The target is an HxlR-family transcriptional regulator from Sulfobacillus.

Target sequence: MESWRDVTCPIQRTAMLFADVYIIMILRDLATGQKRFTELQQAGINPRILSQRLKMLTREGVISRTRFVEKPPRVEYALTPKGLALMPILDALKTFGEKYLPLDDNASSSSSS

Starting minibinder sequence: MSRVEQLRRRLIRIYARRIRRQQPSEGVDAEVEEILRAFSPRELESLARWYIRNNDNEDARELRAILDQ

Backbone model:
């Protein structure tokens, strides 16, 4: 995942950024607003993996990490403008999932739809 | 002004303000506007619903009112 910078095809470069379901889950959650680490962890992502993915997304300029001065200090993650530009891709993923990967259980109204 | 353009204008204001609070820089407003101007009506509606889901503030209530038109 470290070499998208050497890839000529822009679709492939974008896919390498999204190659991990945890990236998609993080971006989905941040679409609703800024989150703390523990709020993002509620999606069930292992904290070590979550930390690694947040660092990568910050390094790539997709999200921002901001430390607010208060007691105790608060750290929040949020989409940057570059991250906001990815939202149509998430919408396309949602639309596909709703149409072609439907759930059978009526009790799952809280699913990704 | 159309329902879609009401959504676009509100979302531009919301996200530009949010991003500026996190990382103040010149050009954030223009960058957010350029991005959201390219969104389709469905993409704007989807973004508005995502915002409403996790926020309980005046902006969320205004977006809900526009969606309910």
């Amino acid at each position: 995942m470290e070499s998208w910078r050497d890839v000529t095809c822009p679709i492939q470069r974008t896919a390498m950024l999204f190659a991990d379901v945890y990236i998609i889950m993080i971006l989905r959650d941040l679409a609703t607003g800024q989150k703390r680490f523990t709020e993002l962890q509620q999606a069930g992502i292992n904290p070590r993996i979550l930390s690694q993915r947040l660092k990568m997304l910050t390094r790539e300029g997709v999200i921002s990490r901001t430390r607010f001065v208060e007691k105790p200090p608060r750290v929040e993650y949020a989409l940057t403008p570059k991250g906001l530009a990815l939202m149509p891709i998430l919408d396309a993923l949602k639309t596909f999932g709703e149409k072609y990967l439907p759930l059978d259980d009526n009790a799952s109204s809280s699913s990704s739809s | 002004m159309s329902r879609v353009e009401q959504l676009r204008r509100r979302l531009i204001r919301i996200y530009a303000r949010r991003i500026r609070r996190q990382q103040p820089s010149e050009g954030v407003d223009a960058e957010v506007e350029e991005i959201l101007r390219a969104f389709s009506p469905r993409e704007l509606e989807s973004l508005a619903r995502w915002y409403i889901r996790n926020n309980d503030n005046e902006d969320a209530r205004e977006l809900r009112a526009i969606l309910d038109q």

All structures and effects described here are computed predictions and may not reflect real binding.

## Tyr15 to isoleucine

Upon the Y15I swap in the binder, the complex is predicted to form less readily than with the starting design, which remains the reference, or best design so far. Tyr15, in helix 1, hydrogen-bonds to the backbone of target Ala31 and rests against target Leu84. Isoleucine has neither the hydroxyl nor the reach of tyrosine, which may be why the mutant finds no reliable placement on the target.

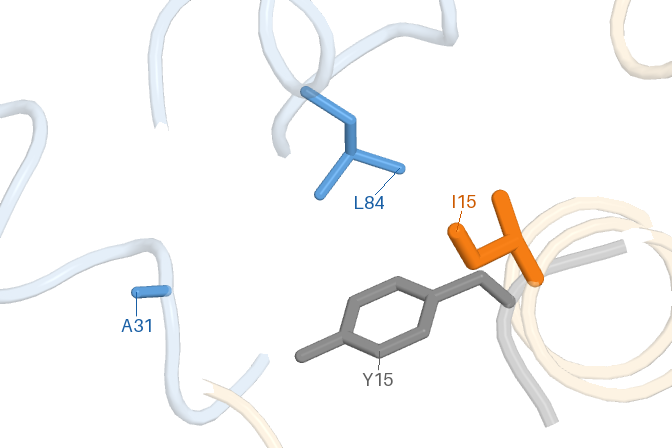
Y15I beside target Ala31 and Leu84, with the old side chain in gray, the new one in orange and target residues in blue. Dashes in these pictures mark polar contacts in a single prediction; only those that persist from model to model count as bonds in the text.

## Asn54 to alanine

Introduce N54A and the model gives an improvement in binding. Both side chains lie against target Thr32 from helix 3, while elsewhere binder Arg21 gains a contact with target Phe68 and a salt bridge to target Glu76. Small, helix-favoring alanine may let the binder settle more comfortably. This mutant becomes the reference.

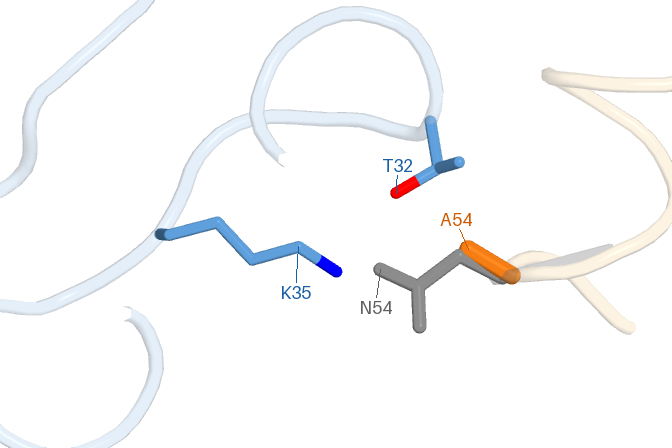
N54A with target Thr32 and Lys35.

## Ala54 to valine

The A54V mutant is predicted to bind far more weakly than the reference. Alanine sits against target Thr32, but with valine no dependable complex emerges. Since the similarly sized asparagine is accommodated, shape is a likelier cause than bulk: valine branches right beside the backbone, which is awkward in a closely packed helix. Ala54 stays.

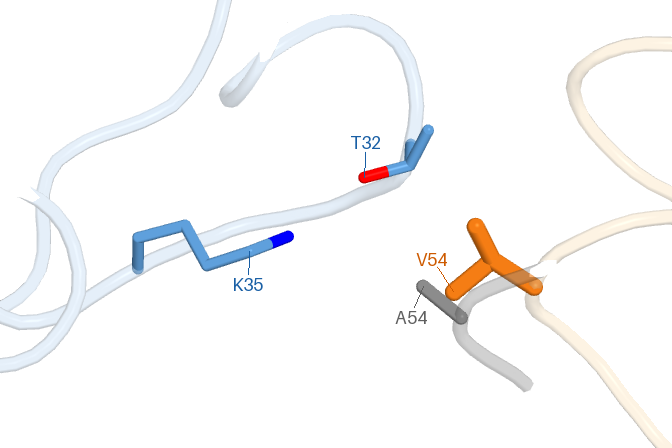
A54V with target Thr32 and Lys35.

## Positions 18 and 21

Introducing R18K and R21H into helix 1 decreases the predicted affinity. Binder Arg18 lies against target Gly33, whereas lysine only grazes Gly33 and Gln34. His21 keeps the contact with target Phe68 but gives up both the salt bridge to target Glu76 and an unfavorable approach to target Arg74. The effects of the two swaps cannot be separated, and neither is kept.

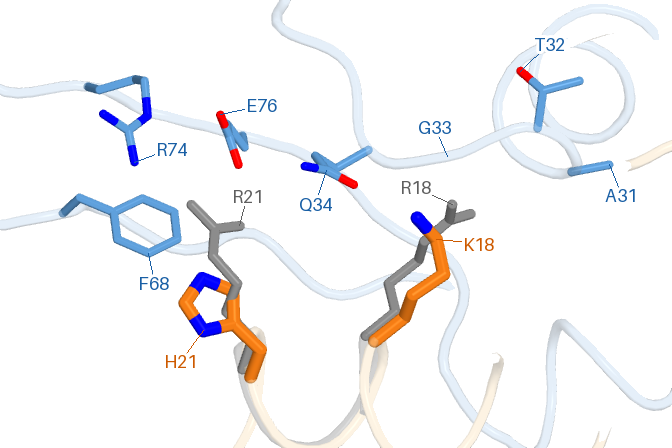
R18K and R21H with target Ala31 to Gln34, Phe68, Arg74 and Glu76.

## Ile19 to glutamate

With I19E, the modelled complex forms much less readily. Ile19, in helix 1, presses against target Pro81, and the mutant has no well-defined binding position. A proline ring offers no partner for a carboxylate, so glutamate would probably shed water with nothing in return. The reference keeps Ile19.

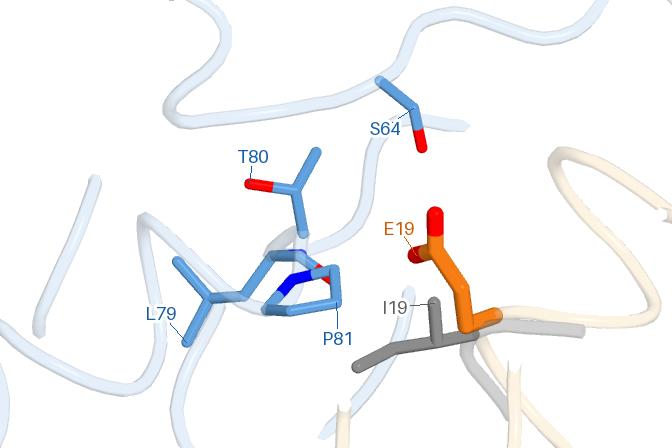
I19E with target Ser64, Leu79, Thr80 and Pro81.

## Ile35 to phenylalanine

Introduce I35F and the result is a steep decline in predicted binding. From helix 2, Ile35 fits against target Pro81, Leu84 and Ala85, whereas the mutant cannot be placed with confidence. Phenylalanine is also hydrophobic, so the likely difficulty is fitting a large, rigid ring against this patch. The swap is discarded.

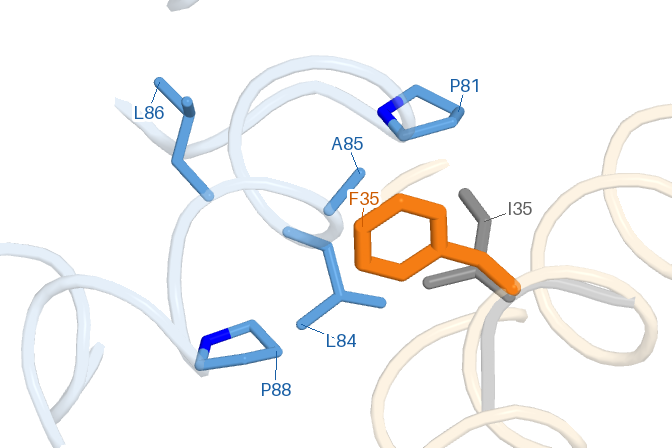
I35F, laid onto the earlier design's pose, with target Pro81, Leu84, Ala85, Leu86 and Pro88.

## Gln22 to histidine

For the Q22H mutant, computed binding is stronger than that of the reference. In helix 1, histidine preserves glutamine's backbone hydrogen bond to target Thr66, its hydrogen bond to target Glu76 and its contacts with target Phe68 and Ala78. It trades the side-chain hydrogen bond to Thr66 for packing against target Thr66 and Gln34, while binder Gln23 leaves target Ser64. A flat ring that can also hydrogen-bond seems well suited to this partly polar surface. His22 is carried forward.

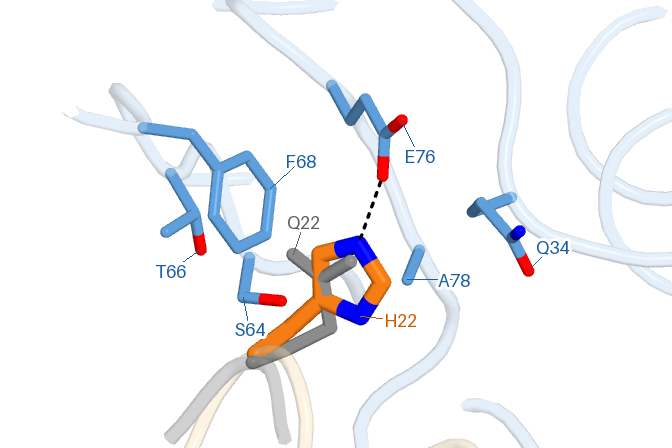
Q22H with target Gln34, Ser64, Thr66, Phe68, Glu76 and Ala78.

## Positions 15 and 39

Introducing Y15W and F39I sharply lowers the expected affinity. Binder Trp15 touches target Ala31, Leu79 and Leu84 but lacks tyrosine's hydrogen bond to the Ala31 backbone. In the loop between helices 2 and 3, Phe39 rests on target Pro88, which isoleucine hardly reaches. Either loss could contribute, and both swaps are dropped.

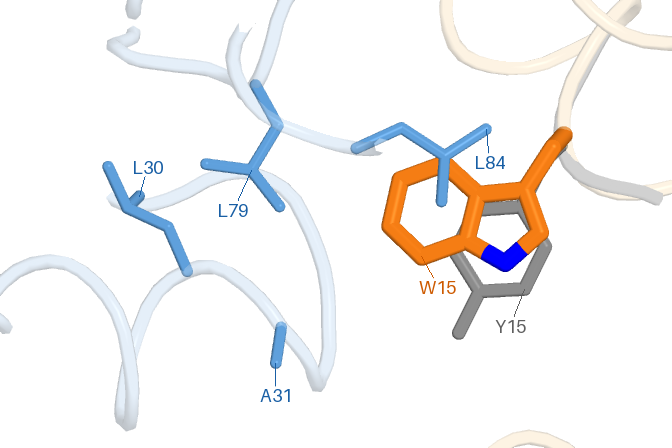
Y15W with target Leu30, Ala31, Leu79 and Leu84.

## Positions 18 and 46

Upon R18I and S46T, the complex is predicted to form more readily. Binder Ile18 loses arginine's hydrogen bond to the backbone of target Thr32 and only brushes the surface. In helix 3, Thr46 keeps serine's hydrogen bond to target Asp91 and adds a contact with target Lys94, plausibly through its extra methyl group. Elsewhere, binder Tyr51 meets target Thr32, while binder Leu47 and Trp50 draw away from target Met87. Neither swap can be credited alone, and both enter the reference.

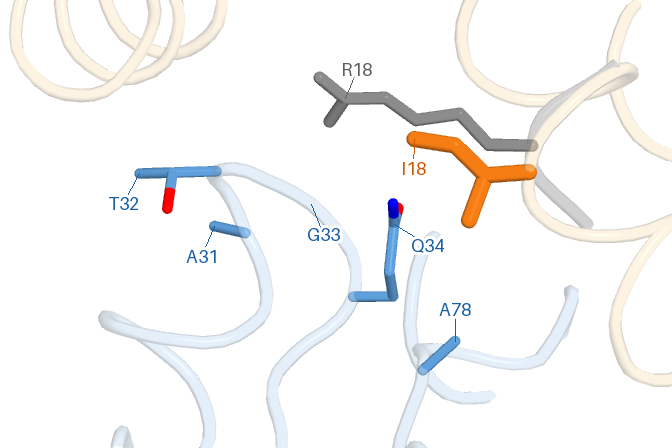
R18I with target Ala31 to Gln34 and Ala78.

## Ile35 to methionine

Introduce I35M and predicted binding declines. Methionine reaches the same target residues as the binder's isoleucine, namely Pro81, Leu84 and Ala85, so the contacts do not explain the result. Perhaps compact isoleucine fits more snugly and has less flexibility to lose on binding. Ile35 is retained.

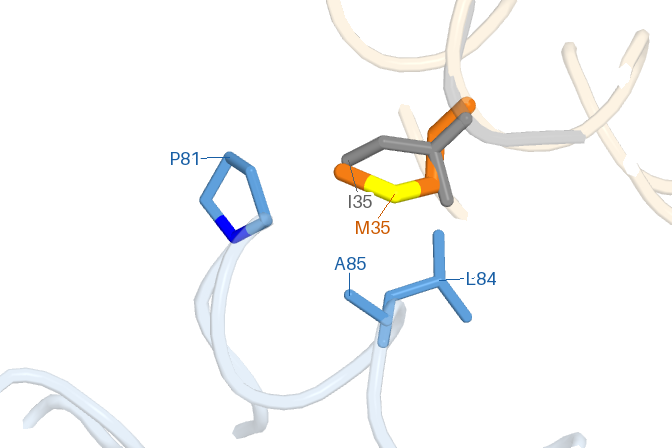
I35M with target Pro81, Leu84 and Ala85.

## Ala38 to glycine

The A38G mutant's computed binding is about on par with that of the reference. Neither side chain at this helix 2 position makes lasting contact with the target. Glycine tends to destabilize helices, but it may cost little here, just before a loop. With no clear gain, Ala38 stays.

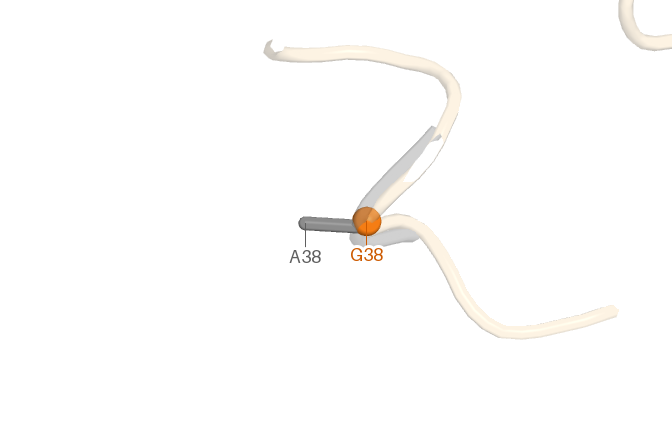
A38G, with no target residue close enough to be drawn.

## Phe39 to glycine

Introducing F39G into the binder greatly decreases its predicted affinity. Phe39 covers target Met87 and Pro88, and without it the model settles on no convincing complex. Glycine removes the whole hydrophobic side chain and probably loosens the loop as well. The reference is unchanged.

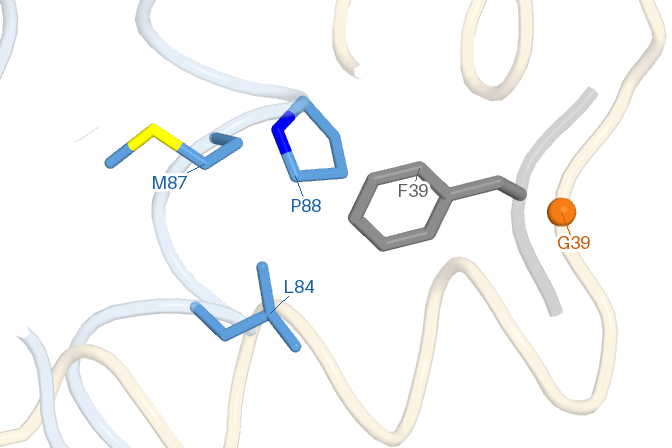
F39G, laid onto the earlier design's pose, with target Leu84, Met87 and Pro88.

## Positions 15 and 36

With Y15T and L36F, the modelled complex forms far less readily. Binder Thr15 still touches target Leu84 but no longer reaches target Ala31, so a hydroxyl on a short side chain apparently cannot stand in for tyrosine's. In helix 2, Phe36 fails to keep leucine's contact with target Leu84. Binder Phe39 and Tyr51 also lose their contacts with target Met87 and Thr32, respectively. Either swap may be responsible, and neither is kept.

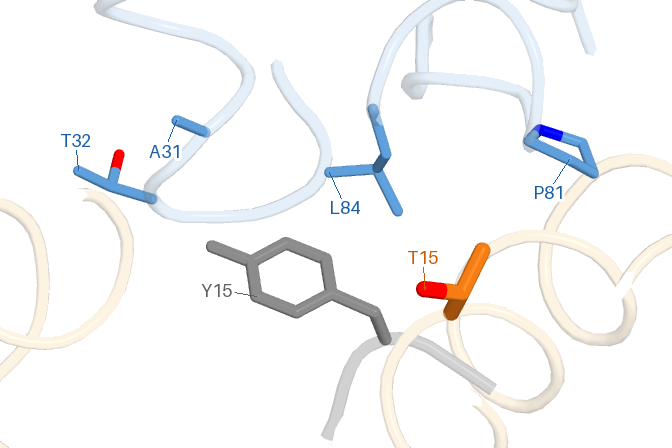
Y15T with target Ala31, Thr32, Pro81 and Leu84.

## Positions 43 and 47

Introduce E43D and L47T into helix 3 and the expected result is a decline in binding. Like glutamate, Asp43 touches target Pro88 and holds a negative charge near target Asp91. Thr47 rests against target Met87, which leucine only skims. However, binder Arg42 loses its salt bridge to Asp91, and binder Leu36 and Thr46 part from target Leu84 and Lys94, respectively. The pair seems to disturb its neighbors without relieving the repulsion, and it is set aside.

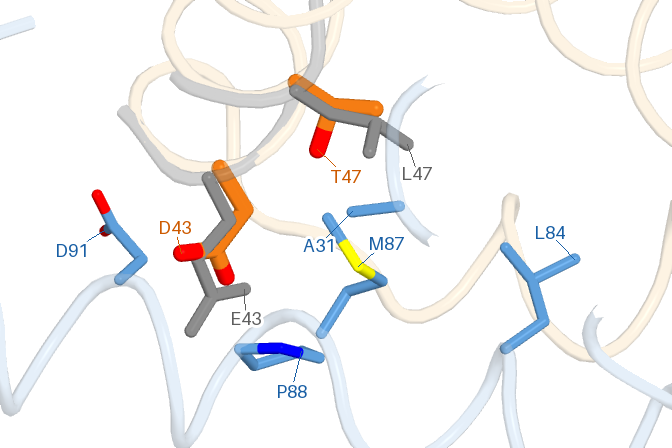
E43D and L47T with target Ala31, Leu84, Met87, Pro88 and Asp91.

## Phe39 to leucine

In the F39L mutant, predicted binding is weaker than in the reference. Leucine still meets target Met87 and Pro88, but the surroundings shift: binder Thr46, Leu47 and Trp50 close in on Met87, while binder Ile19 leaves target Thr80 and Thr46 packs less closely with target Asp91. A smaller hydrophobic side chain seems to replace the aromatic ring only in part. Phe39 stays.

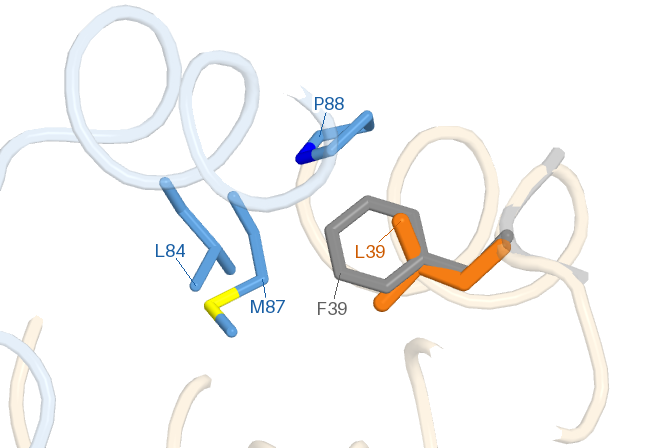
F39L with target Leu84, Met87 and Pro88.

## Glu43 and Ile52

Introducing E43T and I52V increases the computed affinity. Binder Glu43 places like charge beside target Asp91, whereas threonine hydrogen-bonds to it through both side chain and backbone, and still touches target Pro88. Position 52, also in helix 3, has no regular target contact before or after. Turning repulsion into hydrogen bonding is the more plausible explanation, although a contribution from Val52 cannot be excluded. Both swaps join the reference.

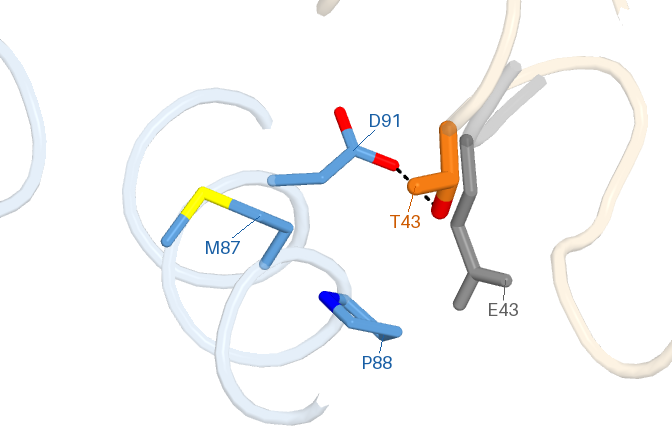
E43T with target Met87, Pro88 and Asp91.

## Positions 35 and 43

Upon I35T and T43E, the complex is expected to form less readily. Binder Thr35, smaller and more polar than isoleucine, keeps target Leu84 and Ala85 but loses target Pro81. Glu43 brings back the like charge beside target Asp91 and forfeits the hydrogen bonds. Both changes look unfavorable, but their shares are unknown. The reference stands.

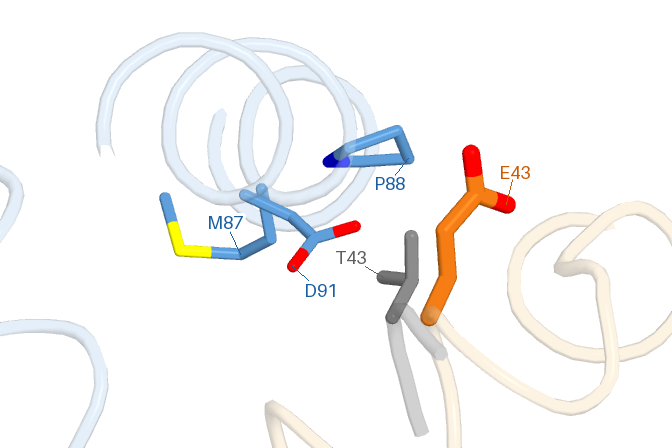
T43E with target Met87, Pro88 and Asp91.

## Ile18 and Arg21

Introduce I18T and R21M and predicted binding shows essentially no shift. Binder position 18 stays at the fringe of the interface. Met21 scarcely meets target Phe68 and loses the salt bridge to target Glu76, but it also escapes the positive charge of target Arg74. These effects may offset each other, as may new contacts of binder His22 with target Thr66 and binder Phe39 with target Leu84. The salt bridge thus appears dispensable, though the reference is kept.

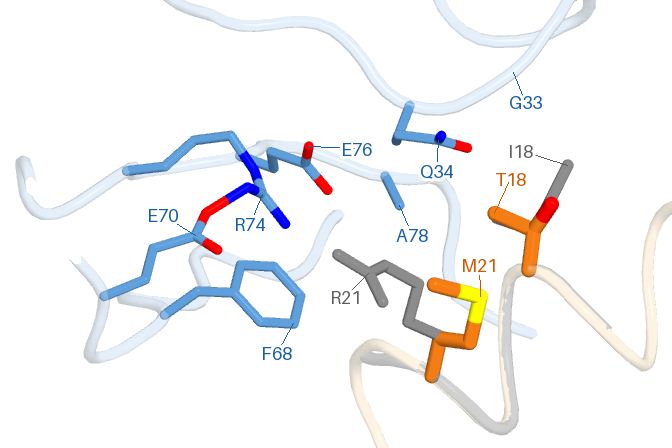
R21M and I18T with target Gly33, Gln34, Phe68, Glu70, Arg74, Glu76 and Ala78.

## Thr43 and Leu47

The mutant carrying T43L and L47A has weaker modelled binding than the reference. Binder Leu43 lies against target Met87, Pro88 and Asp91, but makes neither of threonine's hydrogen bonds to Asp91. Ala47 keeps little of leucine's contact with Met87, and binder Trp50 moves from target Leu90 toward Met87. Lost hydrogen bonds and thinner packing could both contribute, and neither swap is adopted.

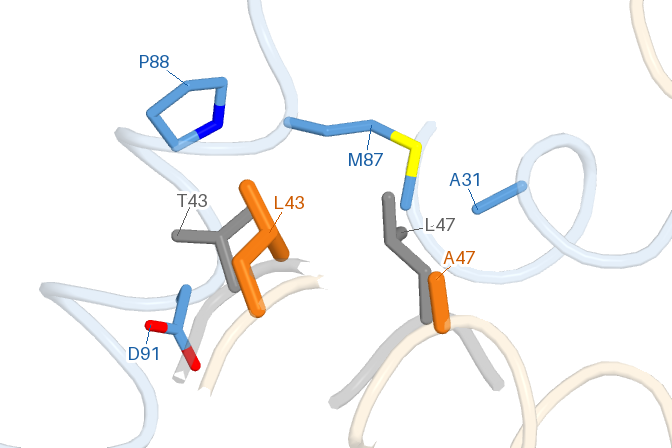
T43L and L47A with target Ala31, Met87, Pro88 and Asp91.

## What the predictions favor

The best design carries R18I, Q22H, E43T, S46T, I52V and N54A. Its interface is modelled with confidence, and it is predicted to bind far better than the starting design.

Final sequence: MSRVEQLRRRLIRIYARIIRRHQPSEGVDAEVEEILRAFSPRTLETLARWYVRANDNEDARELRAILDQ

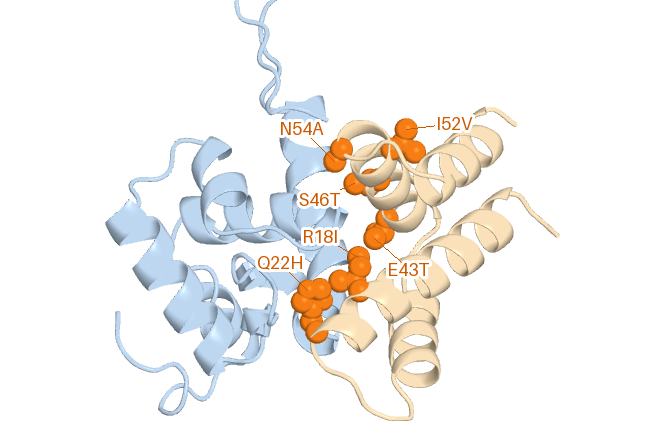
The final complex, with the target in pale blue, the binder in pale orange and side chains that differ from the start as orange spheres.

The predictions favor closely fitted hydrophobic side chains along the target helix that runs from Pro81 to Pro88. Binder Ile19 covers Pro81, Ile35 spans Pro81, Leu84 and Ala85, and Phe39 covers Met87 and Pro88. Beside them, binder Tyr15 both touches target Leu84 and hydrogen-bonds to the backbone of target Ala31, and every mutant lacking it fares worse. Binder Trp50 and Arg42 also make contacts, but neither is tested by a swap.

Around target Asp91, small neutral hydrogen-bond donors appear to be preferred, as with binder Thr43 and Thr46, although the evidence comes from paired swaps. Histidine at binder position 22 suits the target strands bearing Thr66, Phe68 and Glu76, and alanine at binder position 54 suits target Thr32. Binder positions 18, 21 and 38 seem to allow some variation.

The changes to avoid in the binder, by these predictions, are a carboxylate at position 19 and probably at 43, a bulky ring or flexible chain at 35, a smaller side chain at 39, and valine at 54.